# Mutating a minibinder against an Ig-like domain-containing protein

The target is an Ig-like domain-containing protein.

Target sequence: MVWVEEHTGDGGVASGGAWDKLPTILTVACEGGGDVQVTMQSQGTEVAAFSVGCPAGTAGTGSVAMEAGIVRPGSFTITVDASSQNVRWSLTVTQPE

Starting binder sequence: NNKVKKARNMSLKELKKLFKSLGFKVVKQKDGYVLIFDKKKLEENEEIKPGIEDILYEAAKLIKNKKTDEGLRKFLVELYEFIAQ

The two are predicted to dock like this:
Amino acid sequence: MVWVEEHTGDGGVASGGAWDKLPTILTVACEGGGDVQVTMQSQGTEVAAFSVGCPAGTAGTGSVAMEAGIVRPGSFTITVDASSQNVRWSLTVTQPE
Amino acid sequence: NNKVKKARNMSLKELKKLFKSLGFKVVKQKDGYVLIFDKKKLEENEEIKPGIEDILYEAAKLIKNKKTDEGLRKFLVELYEFIAQ
């Protein structure tokens, strides 16, 4: 549904494709030393907030699963705040059937 | 504003290039379009008037249900009008 292959430093995503009849899984991987703080908003409401540790030599990974109905139909935003501008991260949002 | 009038006449390809220069990346994915942003680039750009949180909120409102190229073009024009006001 959403895929960010790689971004360095602070950034994020806006998308308009969510469906409220499916669960939503948000996954972030990162590397480069430090951490990222991830937040997701659905129609102005924060529906996820978590951090992921970003080891220097390997990727760290974190995810959150949200039940159907938590993410409202249509648009959402995700913000990724990196602890340094050297942190590299990737992100996926899926809604599995 | 002359920049806004120019944006209204741009093709989708030209608008994607404009937004890339501002610090966005517009990507077509399976379920529609995704707007990716680089915070550092946005903060460095003097053309960008509103704060990043306001831009994200407006983008989320405007991007809803945009699945066609013409719909995306109109979304980018409307978002640019918000950004450059």
């Amino acid at each position: 549904m959403v895929w960010v292959e790689e971004h360095t430093g602070d950034g994020g995503v806006a998308s308009g494709g969510a469906w409220d009849k499916l669960p939503t899984i948000l996954t972030v991987a990162c590397e480069g030393g430090g951490d990222v703080q991830v937040t997701m908003q659905s129609q102005g409401t924060e529906v996820a907030a978590f951090s992921v540790g970003c080891p220097a030599g390997t990727a760290g990974t974190g995810s959150v699963a949200m039940e159907a109905g938590i993410v409202r139909p249509g648009s959402f935003t995700i913000t990724v705040d990196a602890s340094s501008q050297n942190v590299r991260w990737s992100l996926t949002v899926t809604q599995p059937e | 504003n002359n920049k806004v009038k120019k944006a209204r006449n741009m093709s989708l390809k030209e608008l994607k290039k404009l937004f890339k220069s501002l610090g966005f990346k517009v990507v077509k994915q399976k379920d529609g379009y995704v707007l990716i942003f680089d915070k550092k680039k946005l903060e460095e750009n003097e053309e960008i008037k509103p704060g990043i949180e306001d831009i994200l909120y407006e983008a989320a409102k405007l991007i809803k249900n945009k699945k066609t190229d013409e719909g995306l073009r109109k979304f980018l024009v409307e978002l640019y009008e918000f950004i450059a006001q």

None of these binders has been made or assayed; the structures and binding effects are all predictions.

## Contacts with the target's loops

Step 1 makes K61L and I63K, and predicted binding is on par with that of the incumbent, here the starting design. The binder's Ile63 rests against target Ser15, and its Lys61 grazes target Ser75; neither replacement keeps a steady contact. Binder Leu56 picks up target Thr77, which may compensate. The starting design stays.

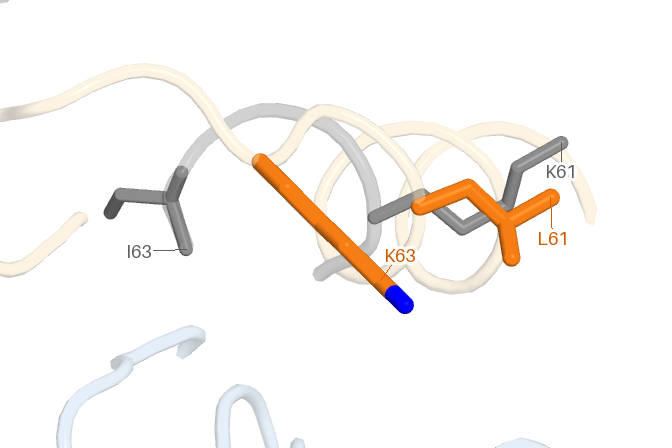
I63K and K61L, with the old binder overlaid on the new pose, old side chains gray and new ones orange; target residues, blue in the close-ups, are too distant to appear here. Here and below, any dashes link polar atoms that lie close in one sampled model; a bond that most other predictions lack is treated as absent in the text.

In step 2, D38E with K64R is predicted to hinder binding. Binder Glu38 lies against target His7 as the aspartate did, but Arg64 gives up the lysine's contact with target Gly74. Elsewhere, binder Phe37 gains a backbone hydrogen bond to target His7, while binder Asp31 leaves target Met1. Both mutations conserve charge, so length or shape may be the trouble, though I can't say at which position. Neither is kept.

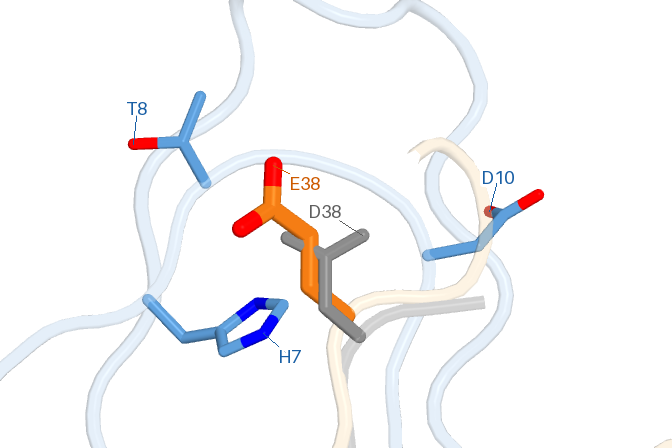
D38E beside target His7, Thr8 and Asp10.

What N65R and K67E do in step 3, basically, is boost predicted binding. Binder Asn65 only brushes target Gly16, whereas the arginine lies against target Gly17 and Trp19 and hydrogen-bonds to the backbone of Ala18. Arginine suits such a loop: it is long, its flat guanidinium can rest on an aromatic ring, and it can donate hydrogen bonds to exposed carbonyls. Binder position 67 has no stable contact before or after, so I suspect Arg65 is responsible, although the pair doesn't isolate it. Both mutations enter the incumbent.

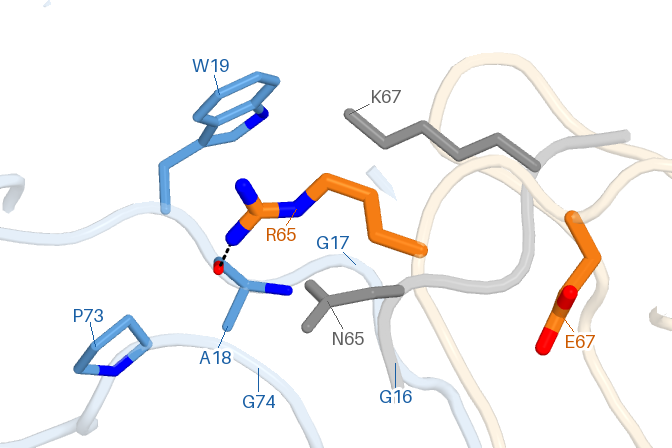
N65R and K67E with target Gly16, Gly17, Ala18, Trp19, Pro73 and Gly74.

## The paired strands and the neighbouring loop

Step 4 makes F37Q and R65I, and if I had to sum up the prediction, it'd be far worse. The binder's second strand pairs with the target strand running from Gly11 to Ser15. Binder Gln37 keeps the main-chain hydrogen bond and contact with target Gly12, but no longer covers Gly11 and Val13 as the phenyl ring did. Binder Val34 and Ile36 also lose target Val13, and Ile65 holds none of the arginine's contacts. New packing by binder Leu56 on target Gly12, Val13 and Thr77 apparently cannot make up for two weakened patches. The incumbent stands.

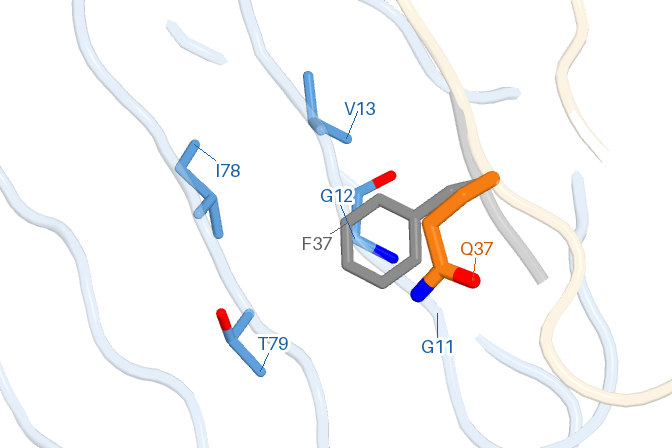
F37Q with target Gly11, Gly12, Val13, Ile78 and Thr79.

With K20E and K66Y, in step 5, modelled binding improves. Binder position 20, in the second helix, has no steady contact as either residue, and Tyr66 loses the lysine's faint touch on target Trp19. The contacts don't explain the gain. Both mutations are carried forward.

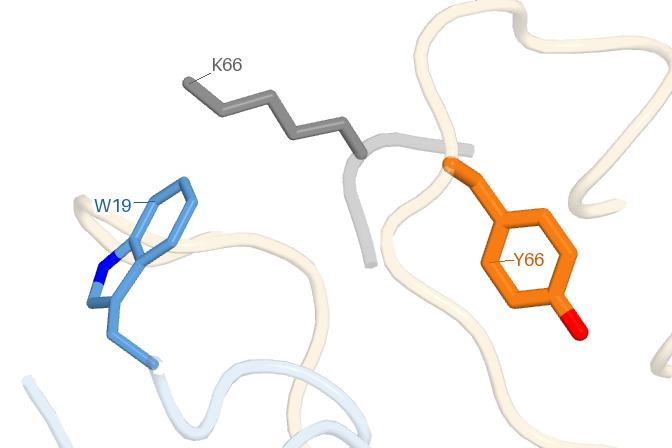
K66Y near target Trp19.

After I36W and K64E in step 6, predicted binding is far worse than the incumbent's. On the binder's pairing strand, Trp36 touches target Val13 as well as the Val4 that isoleucine already reaches. But Glu64 loses the lysine's slight contact with target Gly16, binder Ile63 comes off that glycine too, and binder Asp31 loses the hydrogen bond and packing it has with target Trp19 in the incumbent. Perhaps the bulky indole or the reversed charge unsettles the fit along this target loop. The pair is dropped.

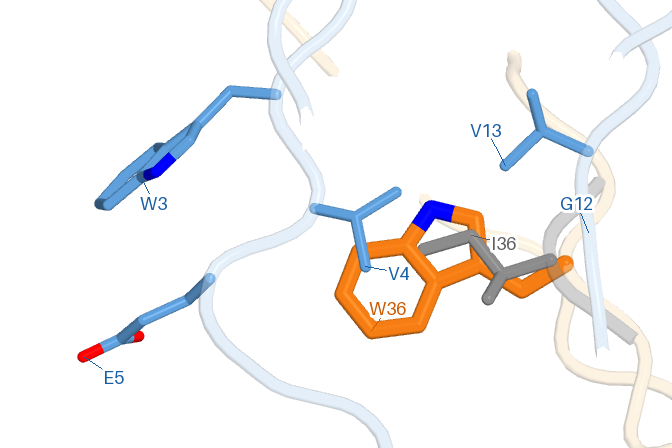
I36W among target Trp3, Val4, Glu5, Gly12 and Val13.

In step 7, E44L with I63A is expected to hinder binding severely. Binder position 44 makes no lasting contact either way. Binder Ile63 sits against target Ser15, Gly16 and Ser75, while alanine only skims the first two. Binder Gln29 also loses target Val2, and binder Asp31 loses target Trp19. The shortened side chain is the likelier cause, but lysine was tolerated here in step 1, so length may matter more than isoleucine itself, or the position may matter more in this incumbent. Neither mutation is kept.

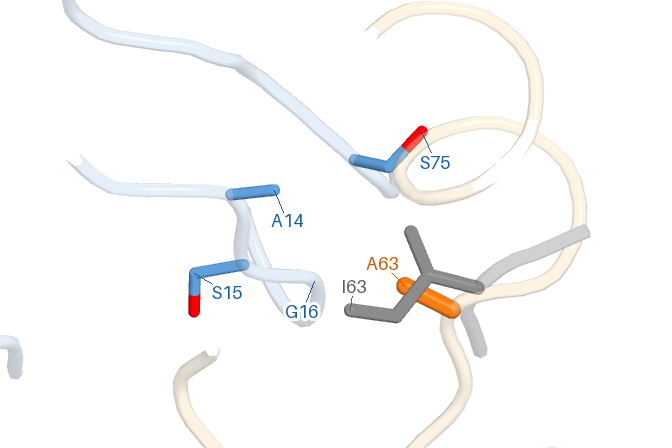
I63A facing target Ala14, Ser15, Gly16 and Ser75.

## Along the pairing strand and its ends

What Q29V and F37H do in step 8 is reduce computed binding. Binder Gln29 lies on target Val2 and Trp3 and hydrogen-bonds to the Trp3 backbone; valine has no side-chain group for that bond and merely grazes target Met1. Binder His37 retains the strand pairing and adds a hydrogen bond to the backbone of target Gly12, but loses target Val13. The links from binder Asp31 to target Trp19 and from binder Arg65 to target Ala18 also go. Either mutation could account for the decline, and the incumbent stays.

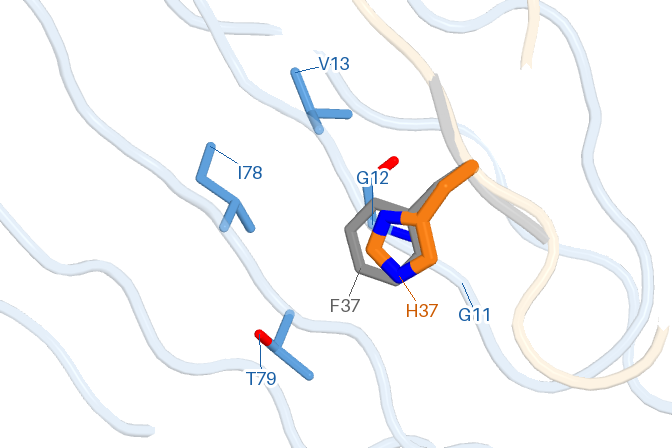
F37H over target Gly11, Gly12, Val13, Ile78 and Thr79.

Step 9 makes K39I and I63Y, and my short verdict on the prediction is much worse. Binder Ile39 keeps the main-chain bond to target Asp10 and adds contact with Gly11, but cannot form the lysine's salt bridge with target Asp81. Binder Tyr63 touches the same residues as the isoleucine, yet binder Asp31 again lets go of target Trp19, and Arg65 loses its bond to target Ala18. The missing charge and the larger ring are both plausible causes. Both mutations are discarded.

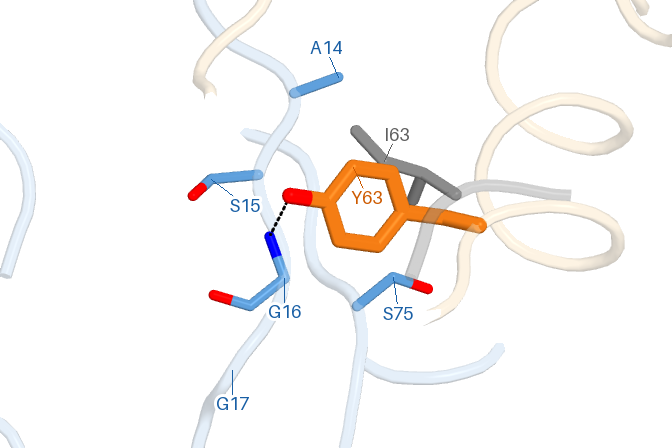
I63Y with target Ala14, Ser15, Gly16, Gly17 and Ser75.

With Y33Q and K40I, in step 10, predicted binding worsens sharply. Binder position 33 only skims target Ala14, Ser15 and Gly16 as either residue. Binder Ile40 settles against target Gln85, where the lysine just brushed Gln85 and Asp10. These local changes don't explain so large a drop, though binder Asp31 once more parts from target Trp19. The incumbent is unchanged.

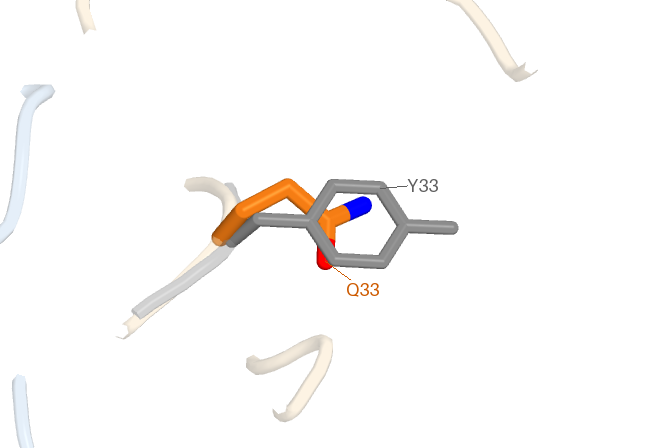
Y33Q, with no target residue near enough to be drawn.

## Around target Trp19 and the strand leading to it

After A60S and R65A in step 11, modelled binding is worse than the incumbent's. Binder position 60 hydrogen-bonds to target Ser75 through its backbone, and serine preserves that. Binder Ala65 loses the arginine's hold on target Gly17, Ala18 and Trp19, while binder Asp31 and Ile63 lose target Trp19 and Gly16, respectively. My reading is that Arg65 helps seat the whole loop against the binder. The pair is not kept.

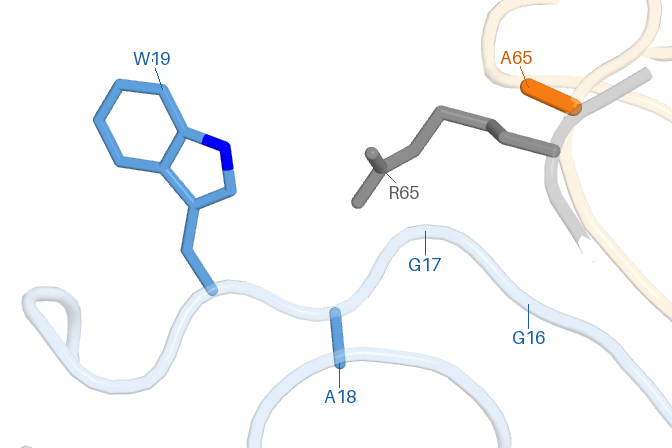
R65A opposite target Gly16, Gly17, Ala18 and Trp19.

In step 12, I63A with R65G is predicted to hinder binding greatly. Binder Ala63 hardly reaches target Ser15 and Gly16, and Gly65 has no side chain to offer the target loop. As in step 7, binder Gln29 loses target Val2 and binder Asp31 loses target Trp19. Binder Leu56 and Ala60 gain packing on target Thr77 and Ser75, respectively, but that seems a poor exchange for the two side chains. The incumbent remains.

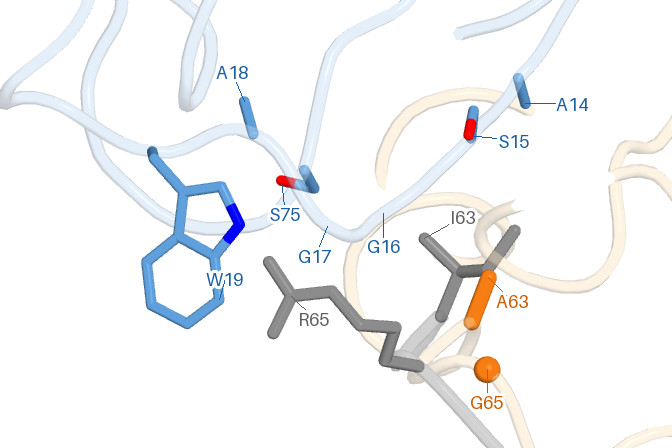
I63A and R65G with target Ala14 through Trp19 and Ser75.

What L35N and F37R do in step 13 is cut predicted binding steeply. In the incumbent, binder Leu35 and Phe37 make main-chain hydrogen bonds with target Ala14 and Gly12. Both bonds now disappear and the pose shifts: Asn35 only brushes target Val4, Gly12 and Val13, and Arg37 moves to target His7. Binder Gln29 loses target Val2 and Trp3, while binder Leu56 comes onto target Gly12 and Val13. Strand pairing is a backbone interaction, but it appears to depend on the side chains that hold the strand in place. Neither mutation survives.

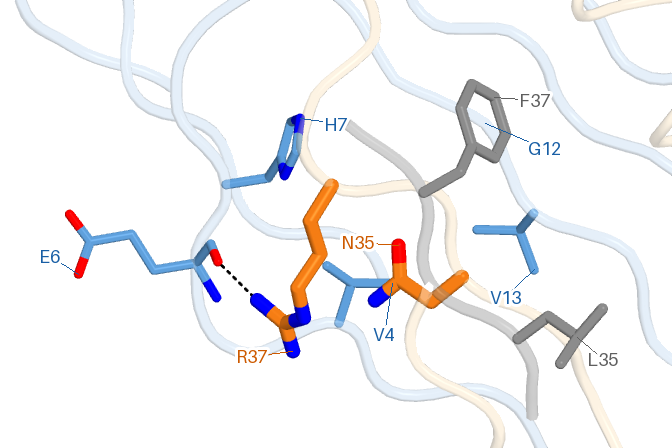
F37R and L35N, with the old binder overlaid on the new pose, near target Val4, Glu6, His7, Gly12 and Val13.

Step 14 makes K40E and R65E, and the prediction, in a word, is worse. Binder Glu40 turns a glancing contact with target Gln85 into a hydrogen bond. Binder Glu65 keeps target Gly17 but loses Trp19 and the Ala18 backbone, which makes sense for a shorter side chain whose carboxylate cannot donate a hydrogen bond. Binder Asp31 and Ile63 lose the same loop contacts as in step 11. The incumbent stays.

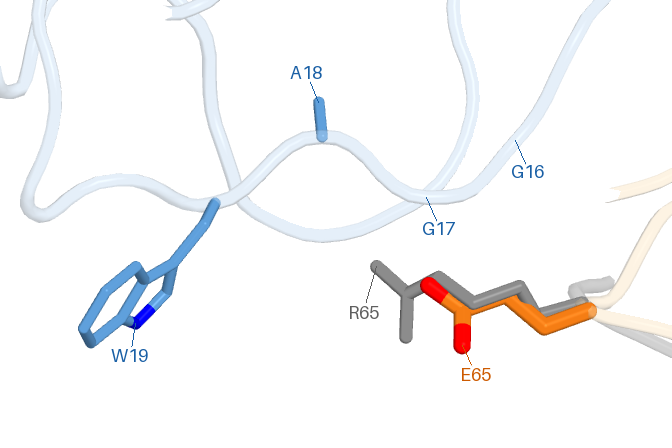
R65E beside target Gly16, Gly17, Ala18 and Trp19.

## The binder's helices and the interface rim

With F19Y and L72A, in step 15, computed binding improves. These binder positions, in the second and fifth helices, have no steady contact with the target before or after. Binder Gln29 actually stops packing against target Val2, as does binder Asp31 against target Trp19, though the hydrogen bond to Trp19 remains. An adjustment within the binder's fold is possible, but the contacts don't account for the gain. Both mutations join the incumbent.

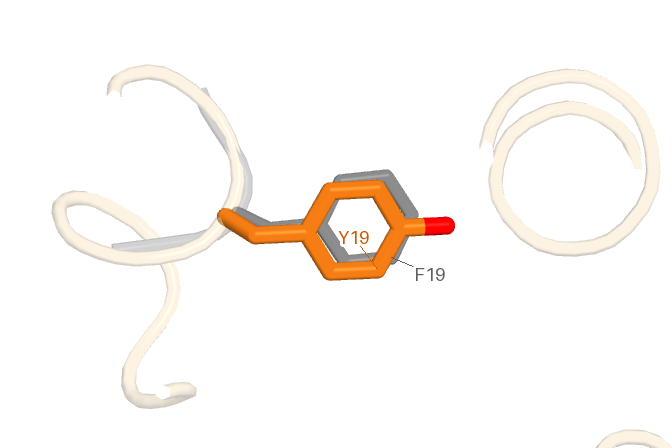
F19Y, with no target residue close enough to show.

After A60N and R65G in step 16, predicted binding is far worse than the incumbent's. Binder Asn60 keeps the backbone bond to target Ser75 and adds packing there. Binder Gly65 forfeits the arginine's contacts, by now hydrogen bonds to the backbones of target Gly17 and Ala18 and packing against Gly17 and Trp19. Binder Asp31 loses its bond to target Trp19, and binder Ile63 leaves target Gly16. Removing the arginine is the likeliest cause, though Asn60 may contribute. The pair is dropped.

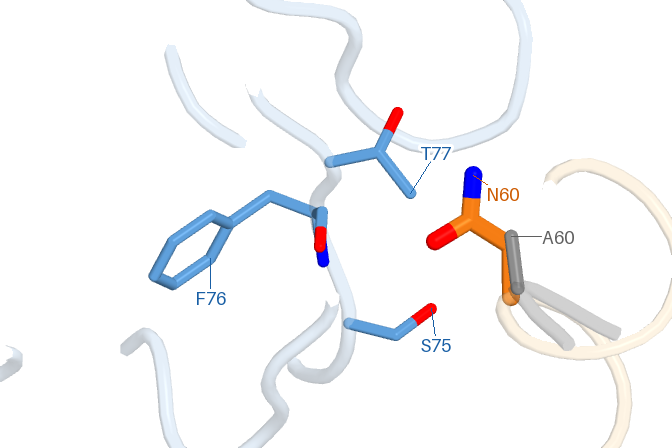
A60N next to target Ser75, Phe76 and Thr77.

## The interface as a whole

The best design is the incumbent from step 15, carrying F19Y, K20E, N65R, K66Y, K67E and L72A. It is predicted to bind far better than the starting design, and its interface is modelled with confidence.

Final binder sequence: NNKVKKARNMSLKELKKLYESLGFKVVKQKDGYVLIFDKKKLEENEEIKPGIEDILYEAAKLIKRYETDEGARKFLVELYEFIAQ

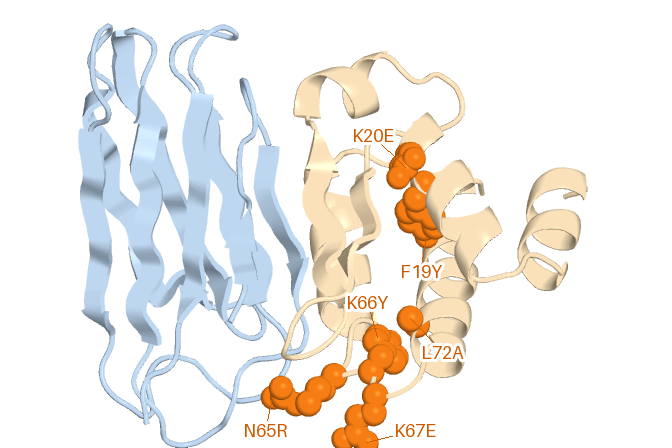
The final complex, with the target pale blue, the binder pale orange and the side chains that differ from the start as orange spheres.

The predictions favor a binder that pairs a hydrophobic strand with the target's Gly11 to Ser15 strand. Binder Leu35 and Phe37 supply the main-chain bonds, Val34 and Ile36 cover target Val2, Val4 and Val13, and the Phe37 ring lies over target Gly11, Gly12 and Val13, where the glycines leave room for a flat, nonpolar group. Polar residues appear to secure the ends: binder Gln29 bonds to the backbone of target Trp3, binder Asp31 to target Met1 and Trp19, and binder Lys39 offers a positive charge to target Asp81.

At the target's Gly16 to Trp19 loop, the predictions favor arginine at binder position 65, which both packs and bonds to the backbone, with a medium-sized side chain such as isoleucine at 63. Every pair that replaces Arg65 fares worse.

They disfavor pairs that put polar or charged residues at binder positions 35 and 37, large aromatics at 36 or 63, alanine at 63, or aliphatic residues at 29 or 39. Because the mutations come two at a time, each of these assignments is an inference. Positions with no steady target contact can also accompany predicted gains, and in those designs the paired strand and Arg65 are left intact.